A minibinder against an Oceanospirillaceae acyl-CoA thioesterase

The surface this binder covers on its target, an acyl-CoA thioesterase from Oceanospirillaceae, is mostly beta strand. It runs from a nonpolar patch of valines and glycines, across a charged stretch of arginines and an aspartate, to a leucine on a nearby helix.

The target sequence: MGQEILERFPVRLEIPIAWGEMDAFQHVNNLVYLRWFESARMAYFEACDYVAIKDEEGVGPILRDSRIRYRIPLTFPGNVISATRVTRIEQDRFVMEHIVYSVEHQAVAAEGEAVVVCVNYKAGGKAEIPERYRQFMLNNEPMTPELFD

The starting binder, a helical design of 80 residues: SALEILEKALEFGGSPEDVVEMKEILEEKAKEFIKKNPKFRKFIEEEVEEVKKEAKELVKEGDYLGAISIINGMINLVEN

The two are predicted to dock like this:
């Protein structure tokens, strides 16, 4: 089945592939995979209560970069599971792993990594990861992230 | 545009010329952001220099897509 890898990810979103996401090469456009990564990342931030923390502490997460490797070209119709987890926690940033799992192929179709930096919007600079983010990550990650604080 | 360069690089791996163009876009967008948000000047200047340094190392390794990707991330940061 191949779905055992999904157990490593506390956030998983099932997303139907849209017809309009295919490009002239008759496969899902490569940029769409990055949007699927983004959806899972935003769901992770929502689970961390990022809106309330930004309102209360002035600190929010900002994507610094992301990287992707494509394994399987996908087509409409079908479903993917976009999944993400935190693999590394530093003082003012954390690293997330992303996968896009194809339900039809029963396999990982793409994988990637994102660096997220915490910023203080009131002071205008990097901020320490809010304790509530850190606690959510440590309490909910099936595999303990590497700690470099 | 930065998005067009990224899209091409995701399909074809990118080139040193693409990295140069991405750096130019980043410098332009960072200057615009700082004008509108002067309290972030130090943070943006420091992060742009770090991104350029990291991109330079990735280019030395032949990883043009990696360099384009981190520069694009910083461009998105200063556009939002």
């Amino acid at each position: 089945m191949g779905q055992e890898i999904l157990e490593r990810f506390p956030v998983r979103l099932e997303i139907p592939i849209a017809w309009g996401e295919m490009d002239a090469f008759q496969h899902v456009n490569n940029l769409v995979y990055l949007r699927w990564f983004e959806s899972a990342r935003m769901a992770y931030f929502e689970a961390c209560d990022y809106v309330a923390i930004k309102d209360e502490e002035g600190v929010g997460p900002i994507l610094r970069d992301s990287r992707i490797r494509y394994r399987i070209p996908l087509t409409f119709p079908g479903n993917v599971i976009s999944a993400t987890r935190v693999t590394r926690i530093e003082q003012d940033r954390f690293v997330m792993e992303h996968i896009v799992y194809s339900v039809e192929h029963q396999a990982v179709a793409a994988e990637g990594e994102a660096v997220v930096v915490c910023v203080n919007y009131k002071a205008g600079g990097k901020a320490e990861i809010p304790e509530r983010y850190r606690q959510f990550m440590l309490n909910n990650e099936p595999m303990t992230p590497e700690l470099f604080d | 545009s930065a998005l067009e360069i990224l899209e091409k690089a995701l399909e074809f791996g990118g080139s040193p010329e693409d990295v140069v163009e991405m750096k130019e876009i980043l410098e332009e967008k960072a200057k615009e952001f700082i004008k509108k948000n002067p309290k972030f000047r130090k943070f943006i200047e420091e992060e742009v220099e770090e991104v350029k340094k990291e991109a330079k190392e990735l280019v030395k390794e032949g990883d043009y897509l990696g360099a384009i990707s981190i520069i694009n991330g910083m461009i998105n940061l200063v556009e939002n």

Every structure and every effect on binding described here is predicted by computation, not measured. Each mutant is made from the working design, the best so far, and compared with it.

The first mutant combines F43W and V51E in the binder's third helix, where Phe43 rests on target Val119, Gly125 and Lys126, and Val51 on target Arg64. This variant is predicted to bind much worse. It finds no reliable placement, so the two changes cannot be separated here.

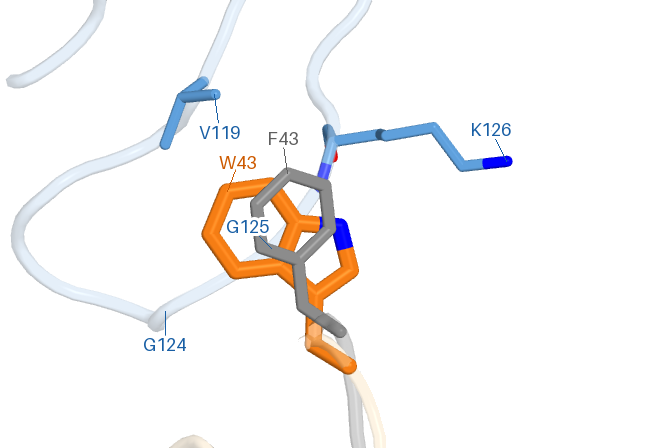
F43W overlaid on the earlier pose, with the old side chain gray, the new one orange, and target Val119, Gly124, Gly125 and Lys126 blue. These views use one predicted model apiece and draw its polar contacts as dashes; the text goes by what most predictions agree on, which may be fewer bonds.

In the same helix, F40M replaces a ring lying against target Tyr121 and Gly124, while L58A shortens a leucine grazing target Arg67. The mutant is expected to bind less avidly than the working design. Its position is uncertain; losing the flat ring may matter, though L58A could contribute.

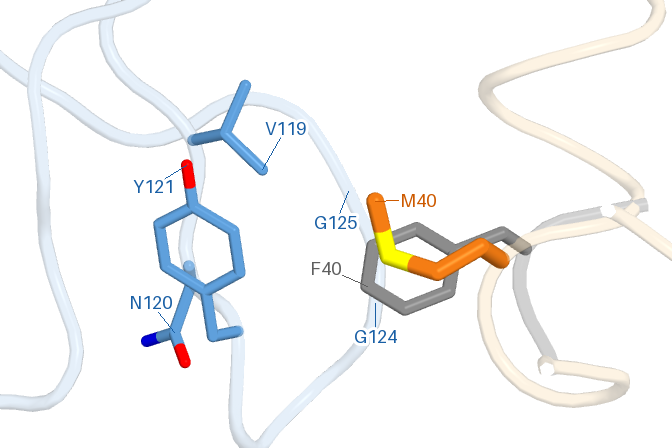
F40M beside target Val119, Tyr121 and Gly124.

S69Y, in the binder's fourth helix, enlarges a serine that just reaches target Asp65 and Ser66. As modeled, it appears to impair binding. No convincing complex emerges, perhaps because a rigid ring fits poorly so near the strand.

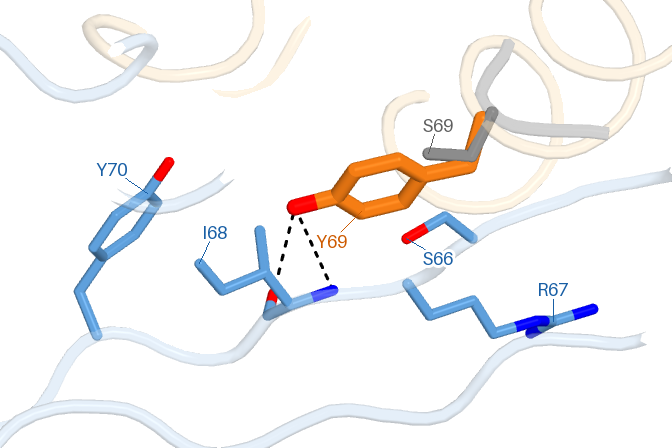
S69Y with target Ser66, Arg67, Ile68 and Tyr70.

E47K reverses the charge of a third-helix glutamate that forms salt bridges with target Arg64, Arg93 and Lys126. For predicted binding, this is a step backward. The binder sits differently and its Lys47 has no stable partner, presumably because the basic cluster repels it.

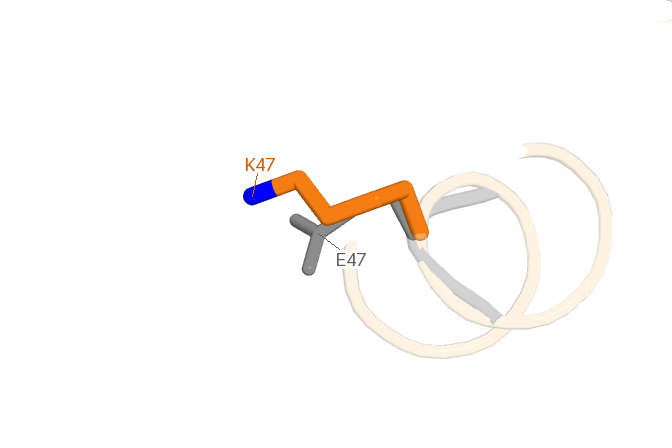
E47K with the old binder overlaid on the new pose and no target residue near enough to draw.

F43W now comes with G66E, changing the ring on target Val119, Gly125 and Lys126 and a fourth-helix glycine that skims target Arg67. The variant is predicted to bind about equally, and is not kept. Binder Trp43 lies on target Val119, Gly124 and Gly125, binder Glu66 makes no lasting contact, and other contacts come and go. Tryptophan thus seems tolerable, which casts suspicion on V51E in the first mutant.

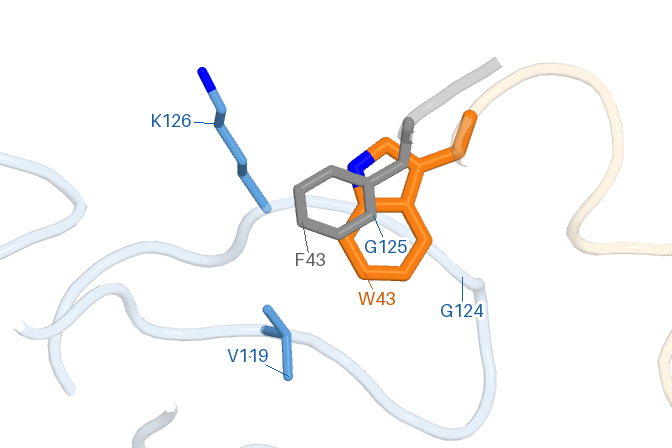
F43W against target Val119, Gly124, Gly125 and Lys126.

F40T puts a small polar residue in place of the ring touching target Tyr121 and Gly124. This mutant is expected to bind far less avidly than the working design. It cannot be placed reliably, and threonine likely offers too little surface to cover this patch.

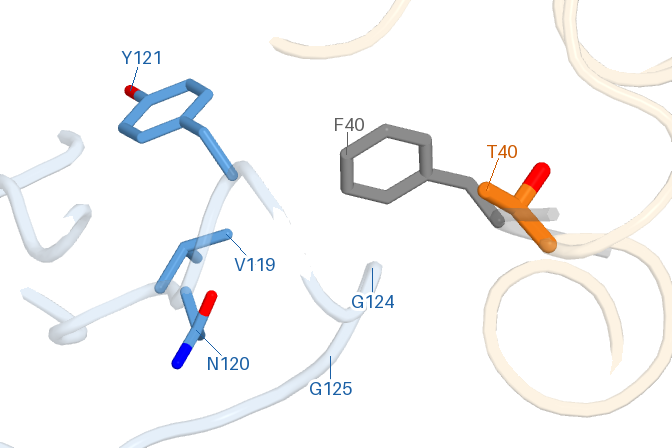
F40T overlaid on the earlier pose, near target Val119, Tyr121 and Gly124.

E50L removes a third-helix charge at the fringe of target Arg64. As modeled, it appears to enhance binding, and it joins the working design. Binder Leu50 only brushes target Arg64 and Arg93, which hardly explains the gain. The effect may be indirect, since binder Met74 now settles against target Arg64.

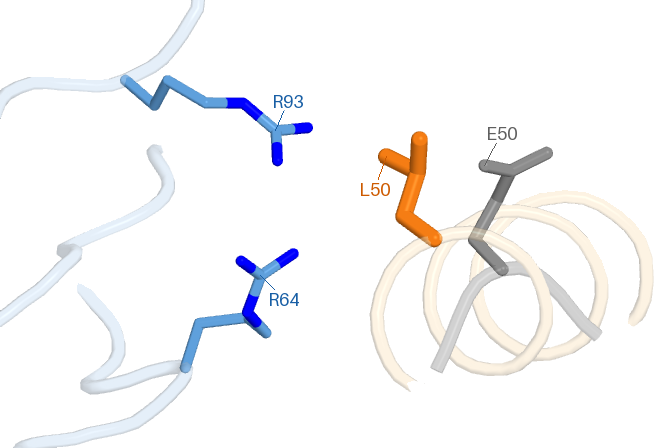
E50L near target Arg64 and Arg93.

L10N and E54N alter separate regions. In the binder's first helix, Leu10 touches target Asn30, Leu31 and Tyr70, with a backbone hydrogen bond to Asn30; in its third, Glu54 pairs with target Arg64 but lies near the like charge of Asp65. In predicted binding, the pair is a large step backward. Binder Asn10 hydrogen-bonds to target Tyr70 but gives up Leu31 and the Asn30 bond. Target Arg64 is scarcely reached by binder Asn54 and loses binder Leu77. Either change could be responsible.

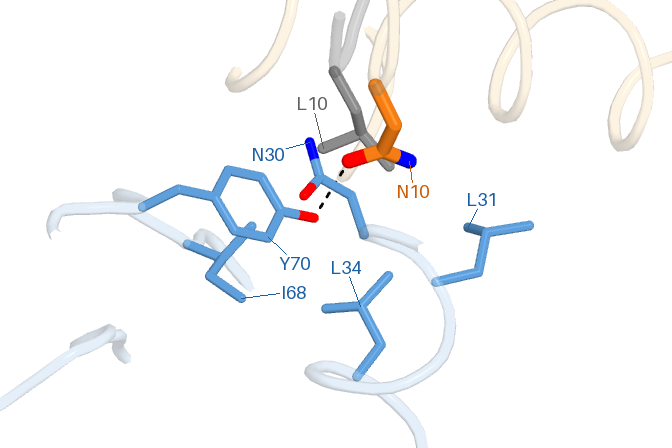
L10N among target Asn30, Leu31 and Tyr70.

E54W alone replaces that glutamate between target Arg64 and Asp65. The variant is computed to bind much worse. No dependable arrangement is found, and a bulky, uncharged ring plausibly suits neither charged neighbor.

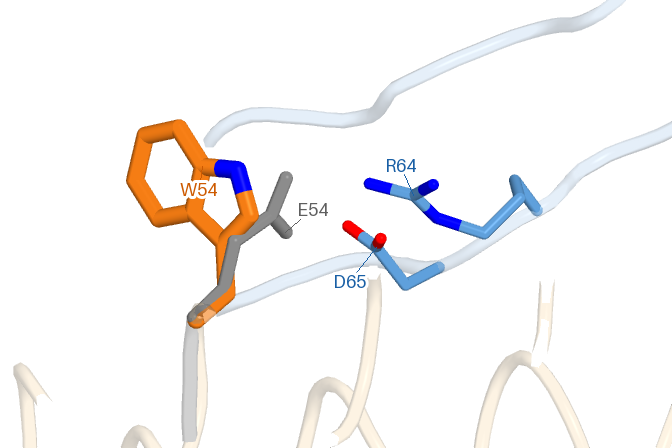
E54W overlaid on the earlier pose, beside target Arg64 and Asp65.

G73Y adds a side chain where the binder's fourth helix lightly meets target Leu63, Arg64 and Asp65. This mutant is expected to bind far less avidly than the working design. The complex becomes ill defined, suggesting that glycine lets the helix approach the strand more closely than tyrosine can.

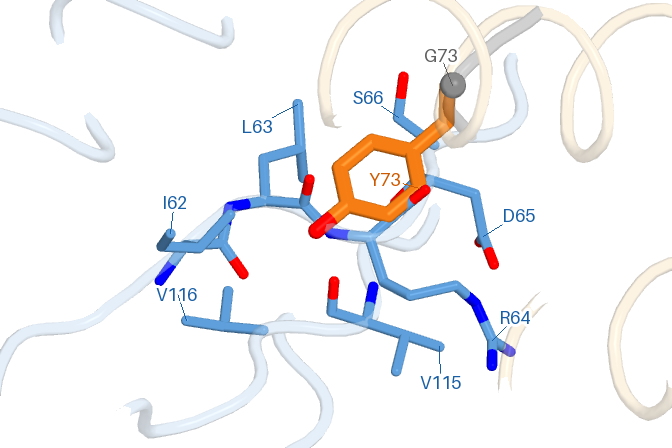
G73Y overlaid on the earlier pose, facing target Ile62 through Ser66 and Val115.

E11K reverses a first-helix charge near target Asp23, and F43P removes the ring covering target Val117, Val119, Gly125 and Lys126. Modeled together, they appear to impair binding severely. There is no trustworthy placement to inspect. Proline may both sacrifice packing and distort the helix, but its effect is not isolated.

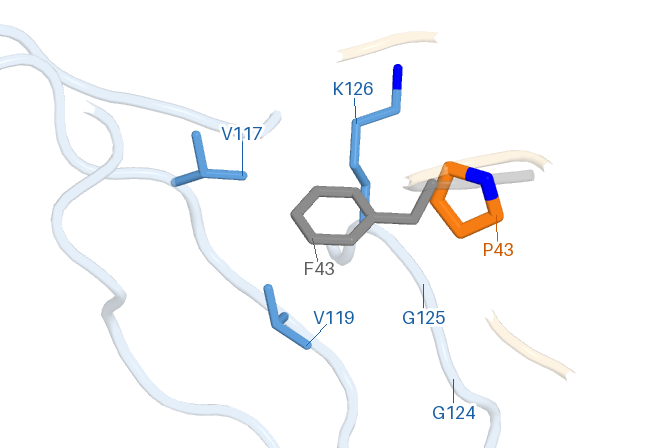
F43P overlaid on the earlier pose, by target Val117, Val119, Gly125 and Lys126.

F40W enlarges the ring now lying on target Val119 and Gly124, and L58E replaces the leucine grazing target Arg67. For predicted binding this is an improvement, and both changes are carried forward. Binder Trp40 spreads over target Val119, Tyr121, Gly124 and Gly125, binder Glu58 forms a salt bridge with target Arg67, and binder Phe43 reaches target Ile62. Glycines leave backbone exposed for a broad ring to lie on, so wider coverage, the new charge pair or both may help.

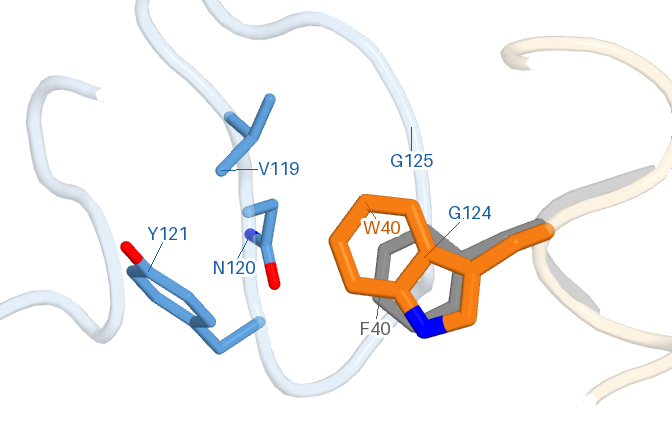
F40W with target Val119, Tyr121, Gly124 and Gly125.

L10V shortens the leucine on target Asn30 and Tyr70, while E47R replaces the glutamate bridging target Arg64 and Arg93. This variant is predicted to bind much worse. Its position is unresolved. Repulsion between arginines would agree with E47K, although the valine may add to the damage.

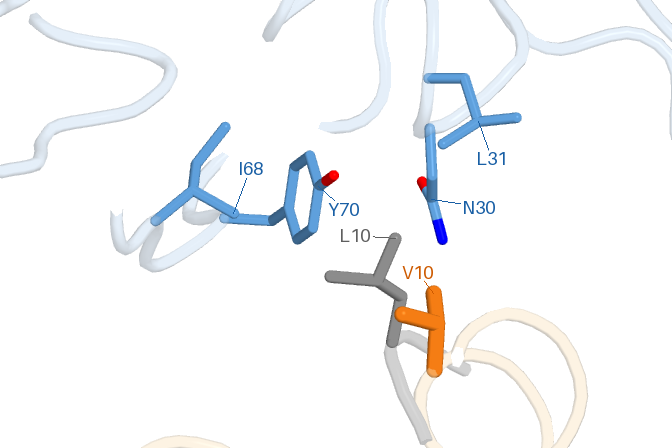
L10V overlaid on the earlier pose, near target Asn30, Leu31, Ile68 and Tyr70.

F43T exchanges the ring that now spans target Ile62, Val117, Val119, Gly125 and Lys126. The mutant is expected to bind less avidly than the working design. Binder Thr43 hydrogen-bonds to the backbone of target Gly124 and still touches Gly125 and Lys126, but leaves the isoleucine and valines. Binder Ile70 also loses target Asp65. Apparently neither the new bond nor a salt bridge from binder Glu47 to target Lys126 repays the lost packing.

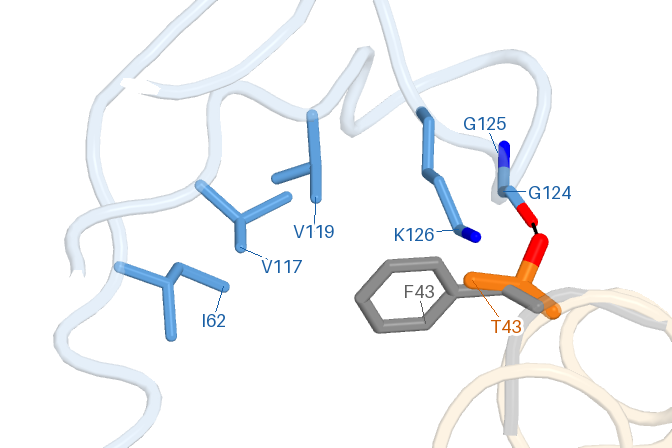
F43T with target Ile62, Val117, Val119 and Gly124 through Lys126.

E54K reverses the glutamate between target Arg64 and Asp65, and S69Q lengthens a serine now resting on target Arg67. As modeled, the pair appears to enhance binding, and both enter the working design. Binder Lys54 switches partners, pairing with target Asp65 while sitting near the like charge of Arg64. Binder Gln69 stays on target Arg67 and hydrogen-bonds to the backbone of Ile68. A flexible amide may fit where tyrosine did not, but neither change can be credited alone.

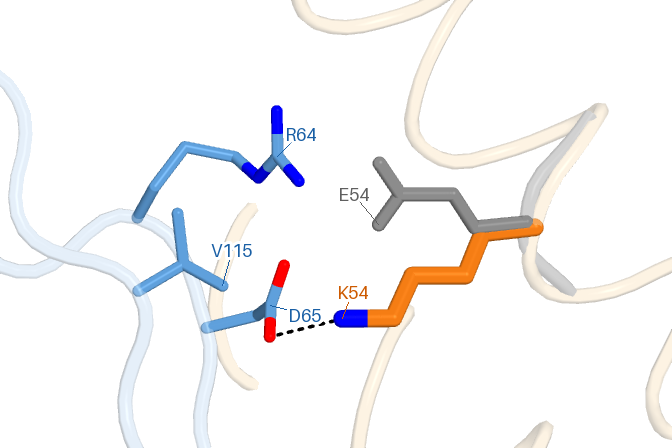
E54K beside target Arg64, Asp65 and Val115.

F43K puts a charge in place of the ring on target Ile62, Val117, Val119, Gly125 and Lys126. In predicted binding, it is a major step backward. No credible complex results, likely because lysine is ill suited to a nonpolar patch bordered by another lysine.

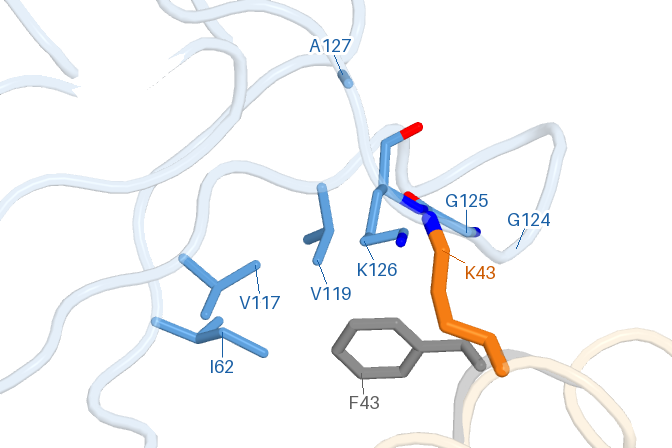
F43K overlaid on the earlier pose, by target Ile62, Val117, Val119 and Lys126.

K39Q and W40Y change neighbors in the third helix. Binder Lys39 hydrogen-bonds to the backbone of target Tyr121 and Lys122 and touches Gly124, while binder Trp40 covers target Val119, Tyr121, Gly124 and Gly125. The variant is predicted to bind worse. Binder Gln39 merely skims target Ala123 and Gly124, binder Tyr40 keeps only target Gly124, and binder Phe43 loses target Ile62. Lost hydrogen bonds and reduced coverage could both contribute.

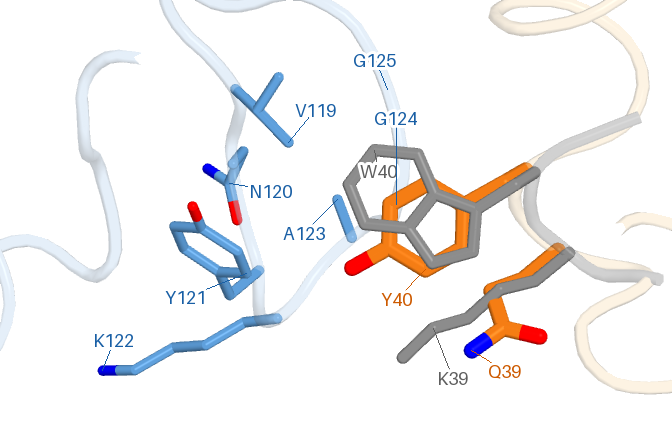
W40Y and K39Q along target Val119 through Gly125.

The best design overall carries F40W, E50L, E54K, L58E and S69Q. It is predicted to bind far better than the start, with a confidently modeled interface.

Its sequence: SALEILEKALEFGGSPEDVVEMKEILEEKAKEFIKKNPKWRKFIEEEVELVKKKAKEEVKEGDYLGAIQIINGMINLVEN

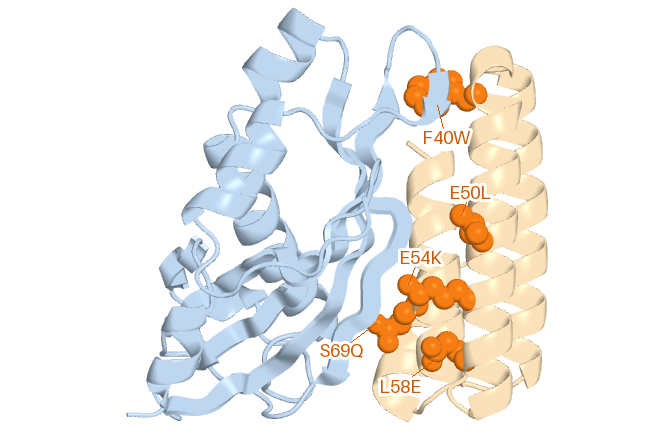
The whole final complex, with the target pale blue, the binder pale orange and the changed side chains as orange spheres.

Against this target, the predictions favor large aromatic residues over the valine and glycine patch: binder Trp40 and Phe43, with Lys39 holding the adjacent target loop by its backbone. Across the charged stretch they favor complementary partners, with binder Glu47 facing target Arg64 and Arg93, binder Glu58 and Asp63 facing target Arg67, and binder Lys54 facing target Asp65, while binder Gln69 reaches the strand backbone. Support for several of these comes only from paired changes or modeled contacts. Leucine is preferred to glutamate at binder position 50, and nonpolar contacts complete the interface, from binder Leu3 and Leu10 on target Leu31 and Tyr70 to binder Val51, Met74 and Leu77 around target Arg64. The predictions argue against small polar residues at binder positions 40 and 43, positive charge at 43 or 47, and bulky rings at 54, 69 or 73.